The target is an HPt domain-containing protein from Steroidobacteraceae.

Target sequence: MYPILTRDCHHLHMSHSADAPSDSPAVLDPCMFQDLLESLVAPVAVAAIYQKFLDNAATFIRELASQDDAARVETMHTLKGSAAMLGANRLSALAAKLQSQLHGSIVQVDQAARELEVELAKFREAAAERLLSAGVTLGP

Starting minibinder sequence: SREERKRRLIRKVLRLERNEEDFDEDFDDDDEDAVEAFRAILRFFRRHPGDRDDKETFLEWAVDNIDEFVEEVREERRAR

The two are predicted to dock like this:
Amino acid sequence: MYPILTRDCHHLHMSHSADAPSDSPAVLDPCMFQDLLESLVAPVAVAAIYQKFLDNAATFIRELASQDDAARVETMHTLKGSAAMLGANRLSALAAKLQSQLHGSIVQVDQAARELEVELAKFREAAAERLLSAGVTLGP
Amino acid sequence: SREERKRRLIRKVLRLERNEEDFDEDFDDDDEDAVEAFRAILRFFRRHPGDRDDKETFLEWAVDNIDEFVEEVREERRAR
């Protein structure tokens, strides 16, 4: 009975499916999460950063309908950068895609918000699981 | 002002990360909690050499939320 190994991207490469041509990014980059956990003083501080990001991202999505195009571009730029640094690579890539599409796309704001909500929910669940394993819980 | 101090800290963190330098000791006492928070962020950046644009965007976001981050670090230290 062996628990799922938290991989160190630099030191351990063994997995039964590690050699698969996997281009699908993980919902939460485990190496980024581990680096953040090791850099901060305590898991509670990591949870606070993730909680604040999750709350801000939900607000950004909710506000898209009331923003003009320039504000939407800035919102997506901010979401892209903060998500990338917390290991939310899928959410970051979606924000980057939406940022470029707002310039000459017919993408509707409601569809963009739904796509962002789906990816944010997946990220919240993955982050909550990792933080719980570290002994802390996310708030609602 | 407080916002001027936060922007000065952001520019300093970006310069230190770019030049691979440590935080110096010249910060005044009013900024001590913010300095410690940015030291933790600098440690994180050095361990994870991600995209520089994303680091800059993260820092700008972190400054807007810095008071809550500093408070959580302080509460964890008190709980010891």

All structures and binding outcomes below are computational predictions, not experimental measurements.

## Variant 1: positions 37 and 76

Mutating binder Ala37 to Leu and Glu76 to Tyr gives a variant that ranks higher than the starting design. Leu37, in helix 2, grazes target Leu40, where alanine made no steady contact. In helix 3, Glu76 lay against target Ala42 and Val44, and Tyr76 keeps the Val44 contact. Binder Phe69 also gains target Ala48 and Lys52. Both new side chains plausibly suit their nonpolar neighbors, although their contributions cannot be separated. This variant becomes the working design.

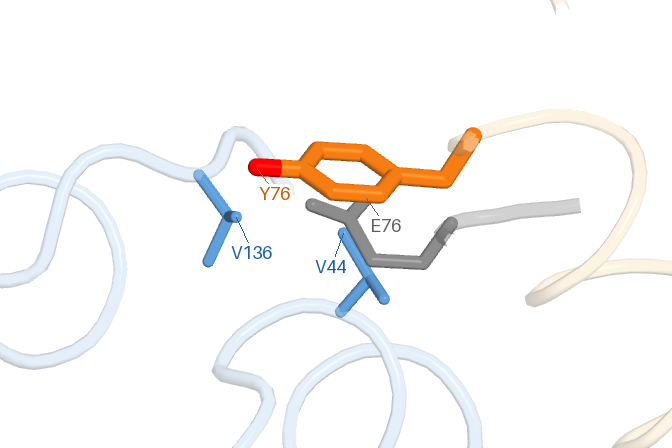
Glu76 to Tyr near target Val44 and Val136, with the old binder laid onto the new pose, the old side chain in gray, the new one in orange and target residues in blue. In every panel, a dashed line is a polar contact in that particular model; the description keeps to bonds found in a majority of the models.

## Variant 2: position 44

Binder Phe44 to Leu leaves the ranking essentially unchanged. Phe44, in helix 2, contacts target Met32, Asp35, Leu36 and Met85 and forms a backbone hydrogen bond to Ser39. Leucine retains only Asp35 and Leu36, suggesting that the ring's longer reach is dispensable here. The working design keeps Phe44.

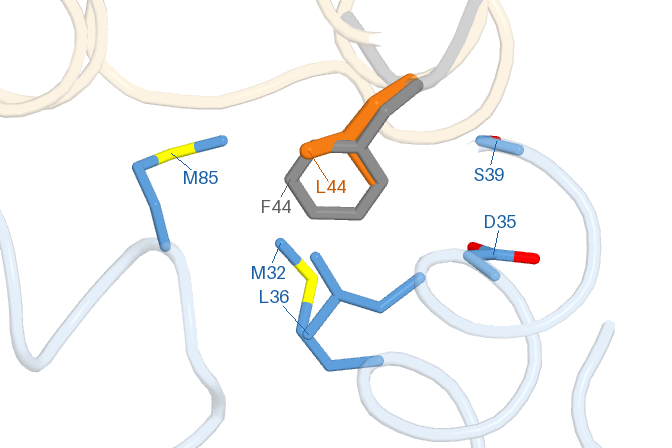
Phe44 to Leu beside target Met32, Asp35, Leu36, Ser39 and Met85.

## Variant 3: positions 44 and 58

Together, binder Phe44 to His and Phe58 to Ile are computed to be strongly unfavorable. The binder can no longer be placed reliably. Phe58, in helix 3, rested against target Met85 and Leu86, so both rings that meet Met85 from these positions are replaced at once. Lost hydrophobic contact is a plausible cause, but neither mutation is isolated, and neither is kept.

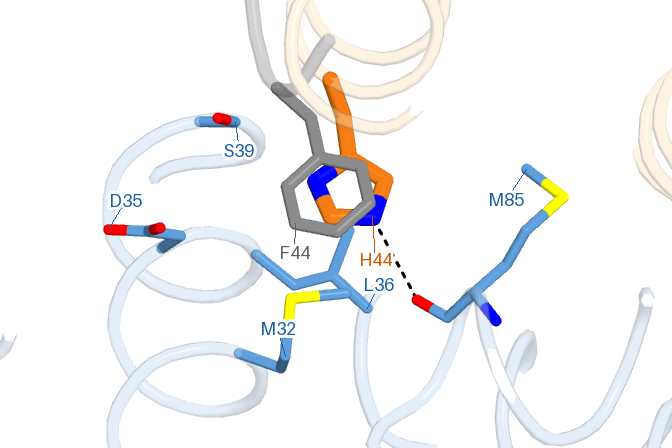
Phe44 to His with target Met32, Asp35, Leu36, Ser39 and Met85.

## Variant 4: positions 45 and 69

With binder Phe45 to Tyr and Phe69 to Glu, the ranking stays about level. Position 45 trades target Met85 for a slight contact with Ser39. Phe69 covered target Ala48, Ile49 and Lys52, whereas Glu69 has no steady partner. The binder adopts a different pose, so the result does not show that these mutations are harmless in the original one. The working design is unchanged.

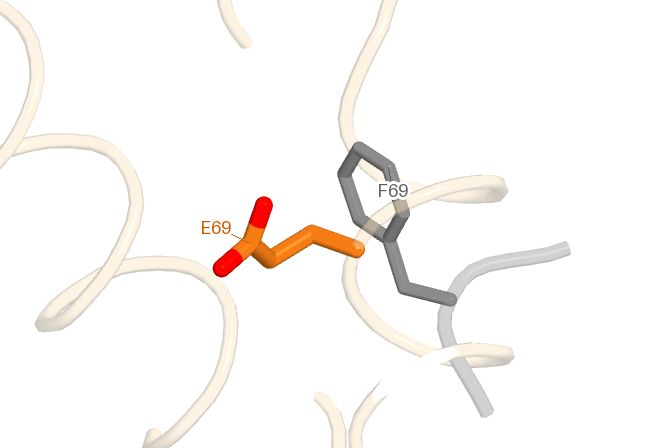
Phe69 to Glu, with the old binder laid onto the new pose and no target residue close enough to draw.

## Variant 5: position 76

Binder Tyr76 to Phe is neutral by the score. Either ring lies against target Val44, which suggests that the hydroxyl adds little to this nonpolar contact. Tyr76 is retained.

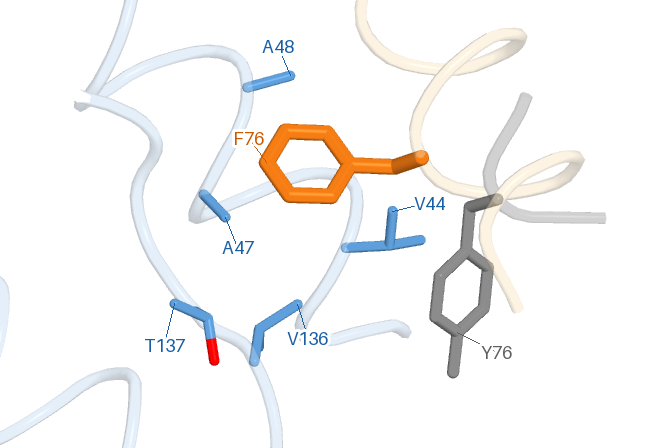
Tyr76 to Phe near target Val44, Ala47, Ala48, Val136 and Thr137.

## Variant 6: positions 68 and 72

The variant carrying binder Glu68 to Asp and Glu72 to His ranks alongside the working design. The shorter Asp68 still forms a salt bridge with target Lys52, though it no longer lies along that side chain. His72 meets target Ala48 as glutamate did. These helix 3 positions largely keep their roles, and neither mutation is adopted.

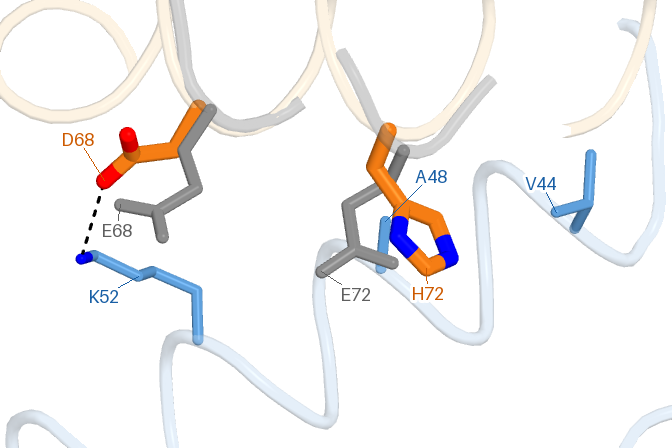
Glu72 to His and Glu68 to Asp with target Val44, Ala48 and Lys52.

## Variant 7: position 69

Binder Phe69 to His is inferior by the score. Histidine keeps target Ala48 but loses Ile49 and Lys52. In this pose, a smaller, polar ring probably covers the isoleucine and the lysine's carbon chain less well. Glutamate was tolerated here only with a second mutation and a different pose. Phe69 stays.

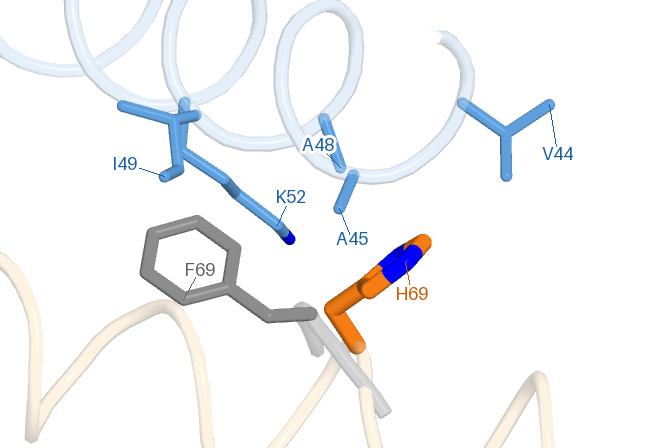
Phe69 to His near target Val44, Ala45, Ala48, Ile49 and Lys52.

## Variant 8: positions 55 and 58

Combining binder Lys55 to Leu with Phe58 to Ile ranks far lower. Both original helix 3 residues contacted target Met85, with Phe58 also reaching Leu86, and the variant has no dependable docking arrangement. Both replacements are hydrophobic, so that property alone appears insufficient. Ile58 is shared with variant 3, which casts suspicion on it without clearing Leu55. The pair is discarded.

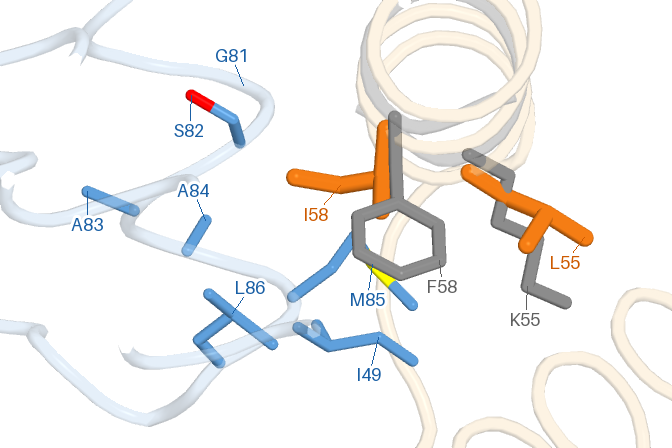
Phe58 to Ile and Lys55 to Leu, with the variant laid onto the earlier pose beside target Ile49 and Gly81 through Leu86.

## Variant 9: positions 47 and 58

Binder Arg47 to Tyr with Phe58 to Met is markedly inferior by the score. The binder's placement is again uncertain. Arg47, in helix 2, formed salt bridges with target Asp35 and Glu38, which tyrosine cannot make. Flexible methionine may also substitute poorly for a flat ring against target Met85 and Leu86. Neither mutation is carried forward.

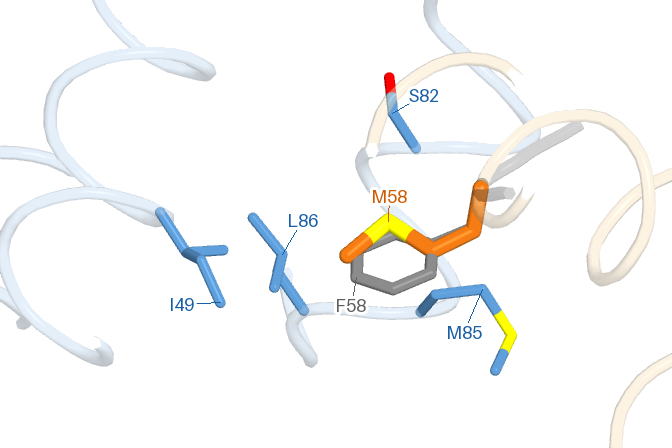
Phe58 to Met with target Ile49, Ser82, Met85 and Leu86.

## Variant 10: positions 47 and 76

Pairing binder Arg47 to Tyr with Tyr76 to Pro is computed to be unfavorable. Tyr47 only brushes target Asp35, and both salt bridges disappear. Pro76 loses target Val44 and may distort helix 3, so either mutation could be responsible. Because a pose survives with Tyr47, the larger drop in variant 9 probably involves Met58. The working design stands.

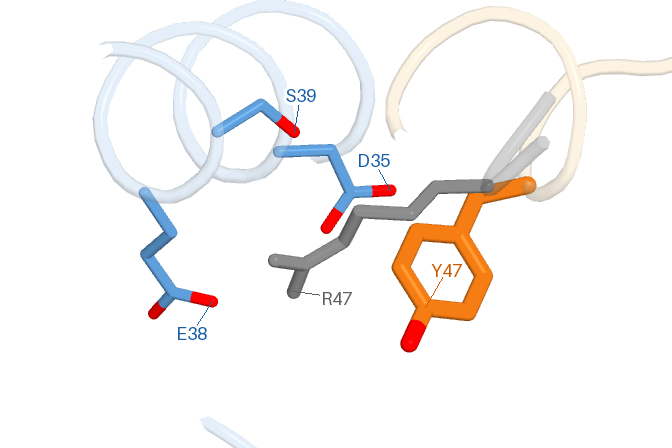
Arg47 to Tyr beside target Asp35, Glu38 and Ser39.

## Variant 11: positions 44 and 68

Binder Phe44 to Gln and Glu68 to Ala make no appreciable difference to the ranking. Gln44 still lies against target Asp35 and Leu36 and hydrogen-bonds to the backbone of Met32 and Leu36, perhaps compensating for the missing ring. Ala68 gives up the salt bridge to target Lys52, and binder Arg43 loses its hydrogen bond to target Ser39. Neither interaction appears essential in this combination. The variant is not adopted.

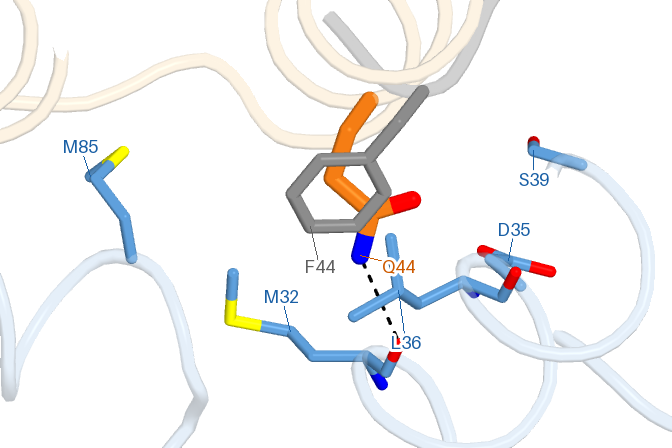
Phe44 to Gln among target Met32, Asp35, Leu36, Ser39 and Met85.

## Variant 12: positions 48 and 58

Mutating binder His48 to Leu and Phe58 to Asp lowers the ranking sharply. No credible pose remains. His48, in the loop after helix 2, contacted target Met32 and hydrogen-bonded to Asp35, a bond that a leucine side chain cannot supply. Asp58 would put a charge against nonpolar target Met85 and Leu86. Either change could be costly, and both are dropped.

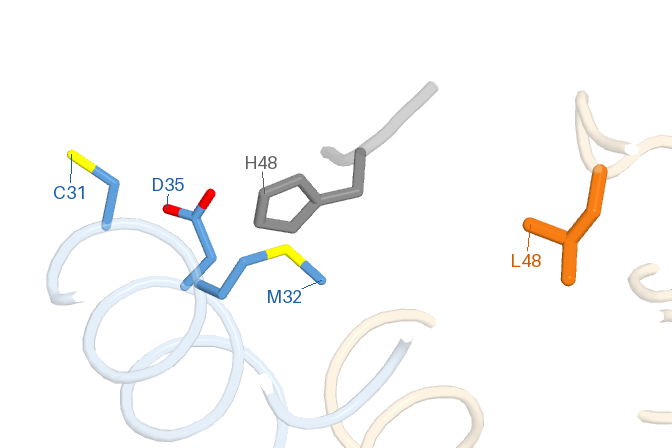
His48 to Leu, with the variant laid onto the earlier pose near target Cys31, Met32 and Asp35.

## Variant 13: positions 37 and 44

Binder Leu37 to Lys plus Phe44 to Leu is computed to be highly unfavorable. The binder's position on the target becomes unreliable. Leu44 alone was neutral in variant 2, which implicates Lys37 or the combination. A charge near target Leu40 may be unwelcome, but the faint contact made by Leu37 does not explain so large an effect. The working design keeps both original residues.

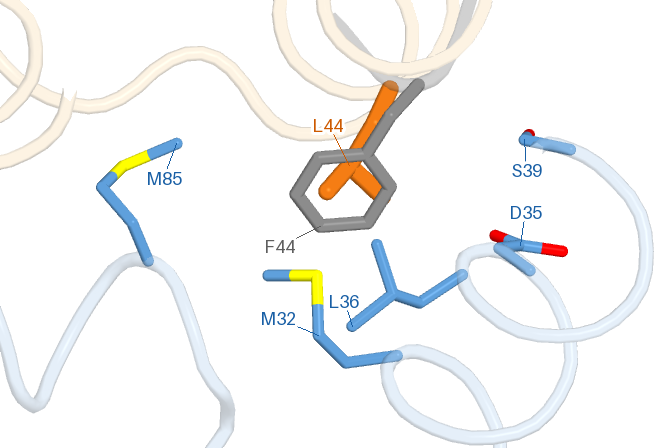
Phe44 to Leu with target Met32, Asp35, Leu36, Ser39 and Met85.

## Variant 14: positions 43 and 68

The ranking holds roughly steady after binder Arg43 to Tyr and Glu68 to Gln. Tyr43, in helix 2, loses arginine's hydrogen bond to the backbone of target Ser39 and only skims that residue. Gln68 replaces the salt bridge to target Lys52 with a hydrogen bond, again suggesting that this charge is optional. Neither mutation is retained.

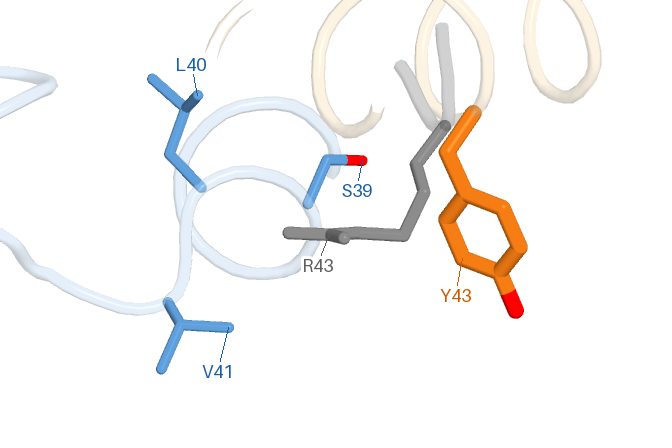
Arg43 to Tyr near target Ser39, Leu40 and Val41.

## Variant 15: position 55

Binder Lys55 to Tyr ranks lower than the working design. Lysine lay against target Met85, whereas tyrosine makes only marginal contact. Binder Phe44 also loses target Met85, and binder Arg43 loses target Ser39. The bulky ring may fit less readily than a flexible chain and shift the neighboring helix. Lys55 remains.

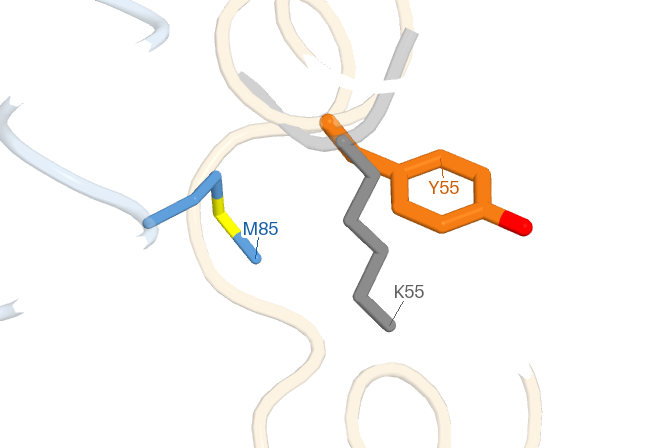
Lys55 to Tyr beside target Met85.

## Variant 16: position 61

Binder Trp61 to Phe is far superior by the score. Tryptophan, in helix 3, contacted target Ile49, Lys52, Phe53 and Ser82, and phenylalanine keeps all but Ser82. Further along the helix, binder Val73 gains target Val41. The smaller ring may seat the helix better against this largely hydrophobic patch, although the contacts alone do not account for the size of the gain. This variant becomes the working design.

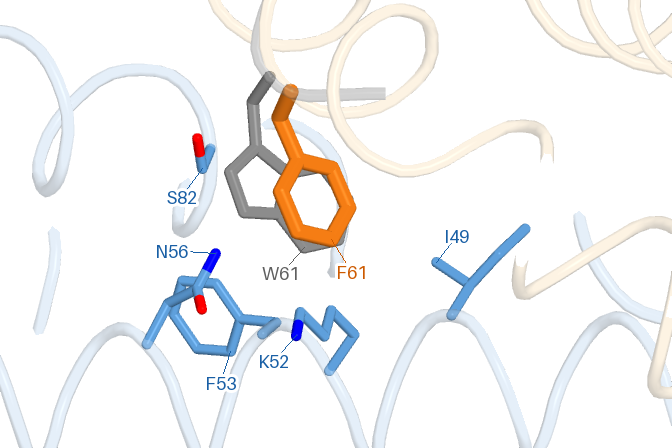
Trp61 to Phe with target Ile49, Lys52, Phe53, Asn56 and Ser82.

## Variant 17: positions 44 and 54

Binder Phe44 to Gly together with Asp54 to Ile ranks much lower. Gly44 loses target Met85 and has only slight contact with Asp35, Leu36 and Ser39, while binder Ile41 comes against target Leu36 and Leu40. Ile54, in helix 3, still meets target Gly81, Ala84 and Met85 but lacks the salt bridge to Lys80. An unfilled space at 44 or the loss of a polar group at 54 could contribute. Both mutations are rejected.

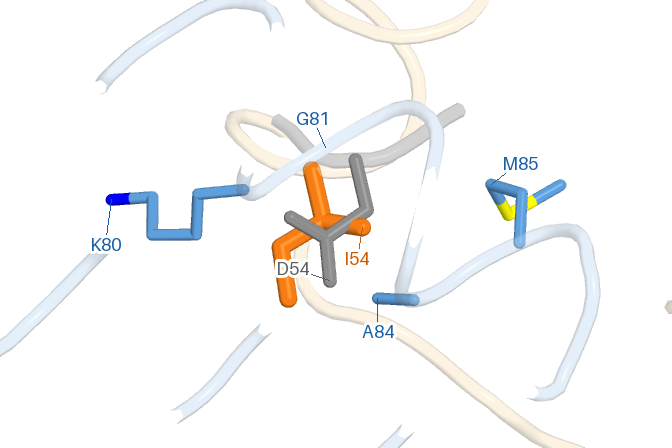
Asp54 to Ile near target Lys80, Gly81, Ala84 and Met85.

## Variant 18: positions 40 and 62

Introducing binder Ala40 to Gly and Ala62 to Ile is computed to be favorable. Ile62, in helix 3, reaches target Ile49, where alanine had no steady contact, while binder Phe58 lets go of that residue. Gly40 only grazes target Ser39 and Leu40, but binder Phe44 regains its backbone hydrogen bond to Ser39. Added hydrophobic contact and a closer approach of helix 2 are both plausible explanations, and neither is tested alone. The pair enters the working design.

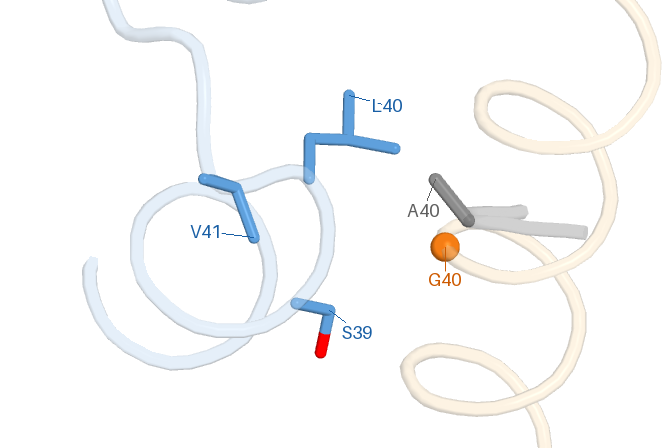
Ala40 to Gly beside target Ser39, Leu40 and Val41.

## Variant 19: positions 48 and 54

Binder His48 to Gln and Asp54 to Asn yield a comparable ranking. Gln48 preserves the contact with target Met32 and the hydrogen bond to Asp35. Asn54 keeps target Gly81, Ala84 and Met85 without the salt bridge to Lys80, so losing that bridge probably does not by itself explain variant 17. The working design is unchanged.

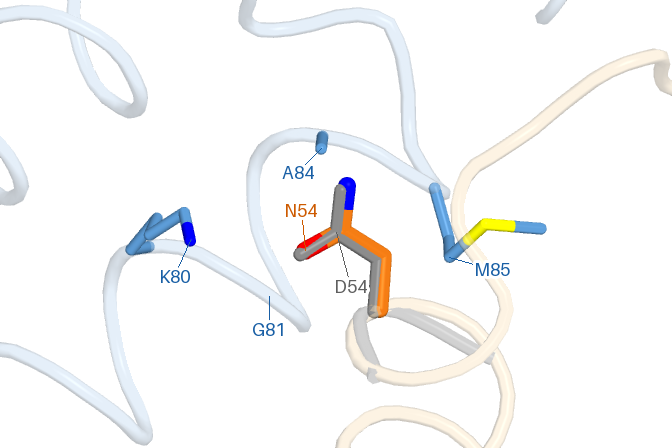
Asp54 to Asn with target Lys80, Gly81, Ala84 and Met85.

## Final design and target preferences

The best design is variant 18, which carries Ala37 to Leu, Ala40 to Gly, Trp61 to Phe, Ala62 to Ile and Glu76 to Tyr. It ranks far higher than the starting design, and its interface is predicted with confidence.

Final sequence: SREERKRRLIRKVLRLERNEEDFDEDFDDDDEDAVELFRGILRFFRRHPGDRDDKETFLEFIVDNIDEFVEEVREYRRAR

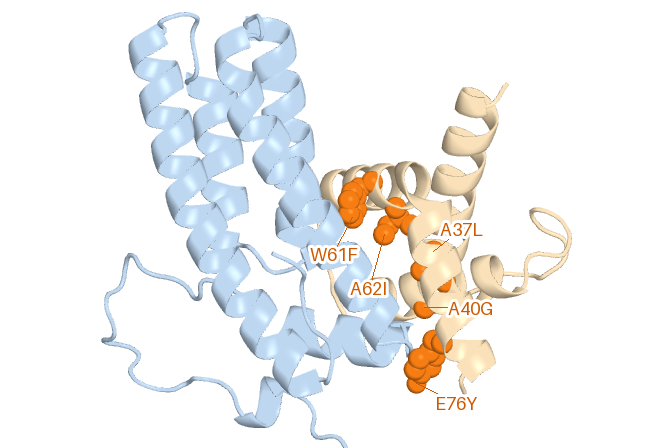
The whole final complex, with the target in pale blue, the binder in pale orange and side chains that differ from the start as orange spheres.

The predictions favor a hydrophobic face on binder helix 3. Phe58 covers target Met85 and Leu86, and every variant replacing it loses a reliable pose, although each also carries a second mutation. Against target Ile49, Lys52 and Phe53, Phe61 is clearly preferred to tryptophan. Phe69 and Ile62 also cover target Ile49, the latter favored in combination with Gly40. At position 76, either tyrosine or phenylalanine serves.

Binder position 44 accepts phenylalanine, leucine or, alongside Ala68, glutamine against target Asp35 and Leu36. The acidic patch of target Asp35 and Glu38 appears to suit Arg47 and a hydrogen-bonding residue at 48. Position 54 accommodates aspartate or asparagine, and positions 43, 68 and 72 tolerate the substitutions tried.

The predictions argue directly against tyrosine at binder position 55 and histidine at 69. On evidence from paired mutations only, they also discourage replacing Phe58 or Arg47, placing lysine at 37 or proline at 76, and combining glycine at 44 with isoleucine at 54.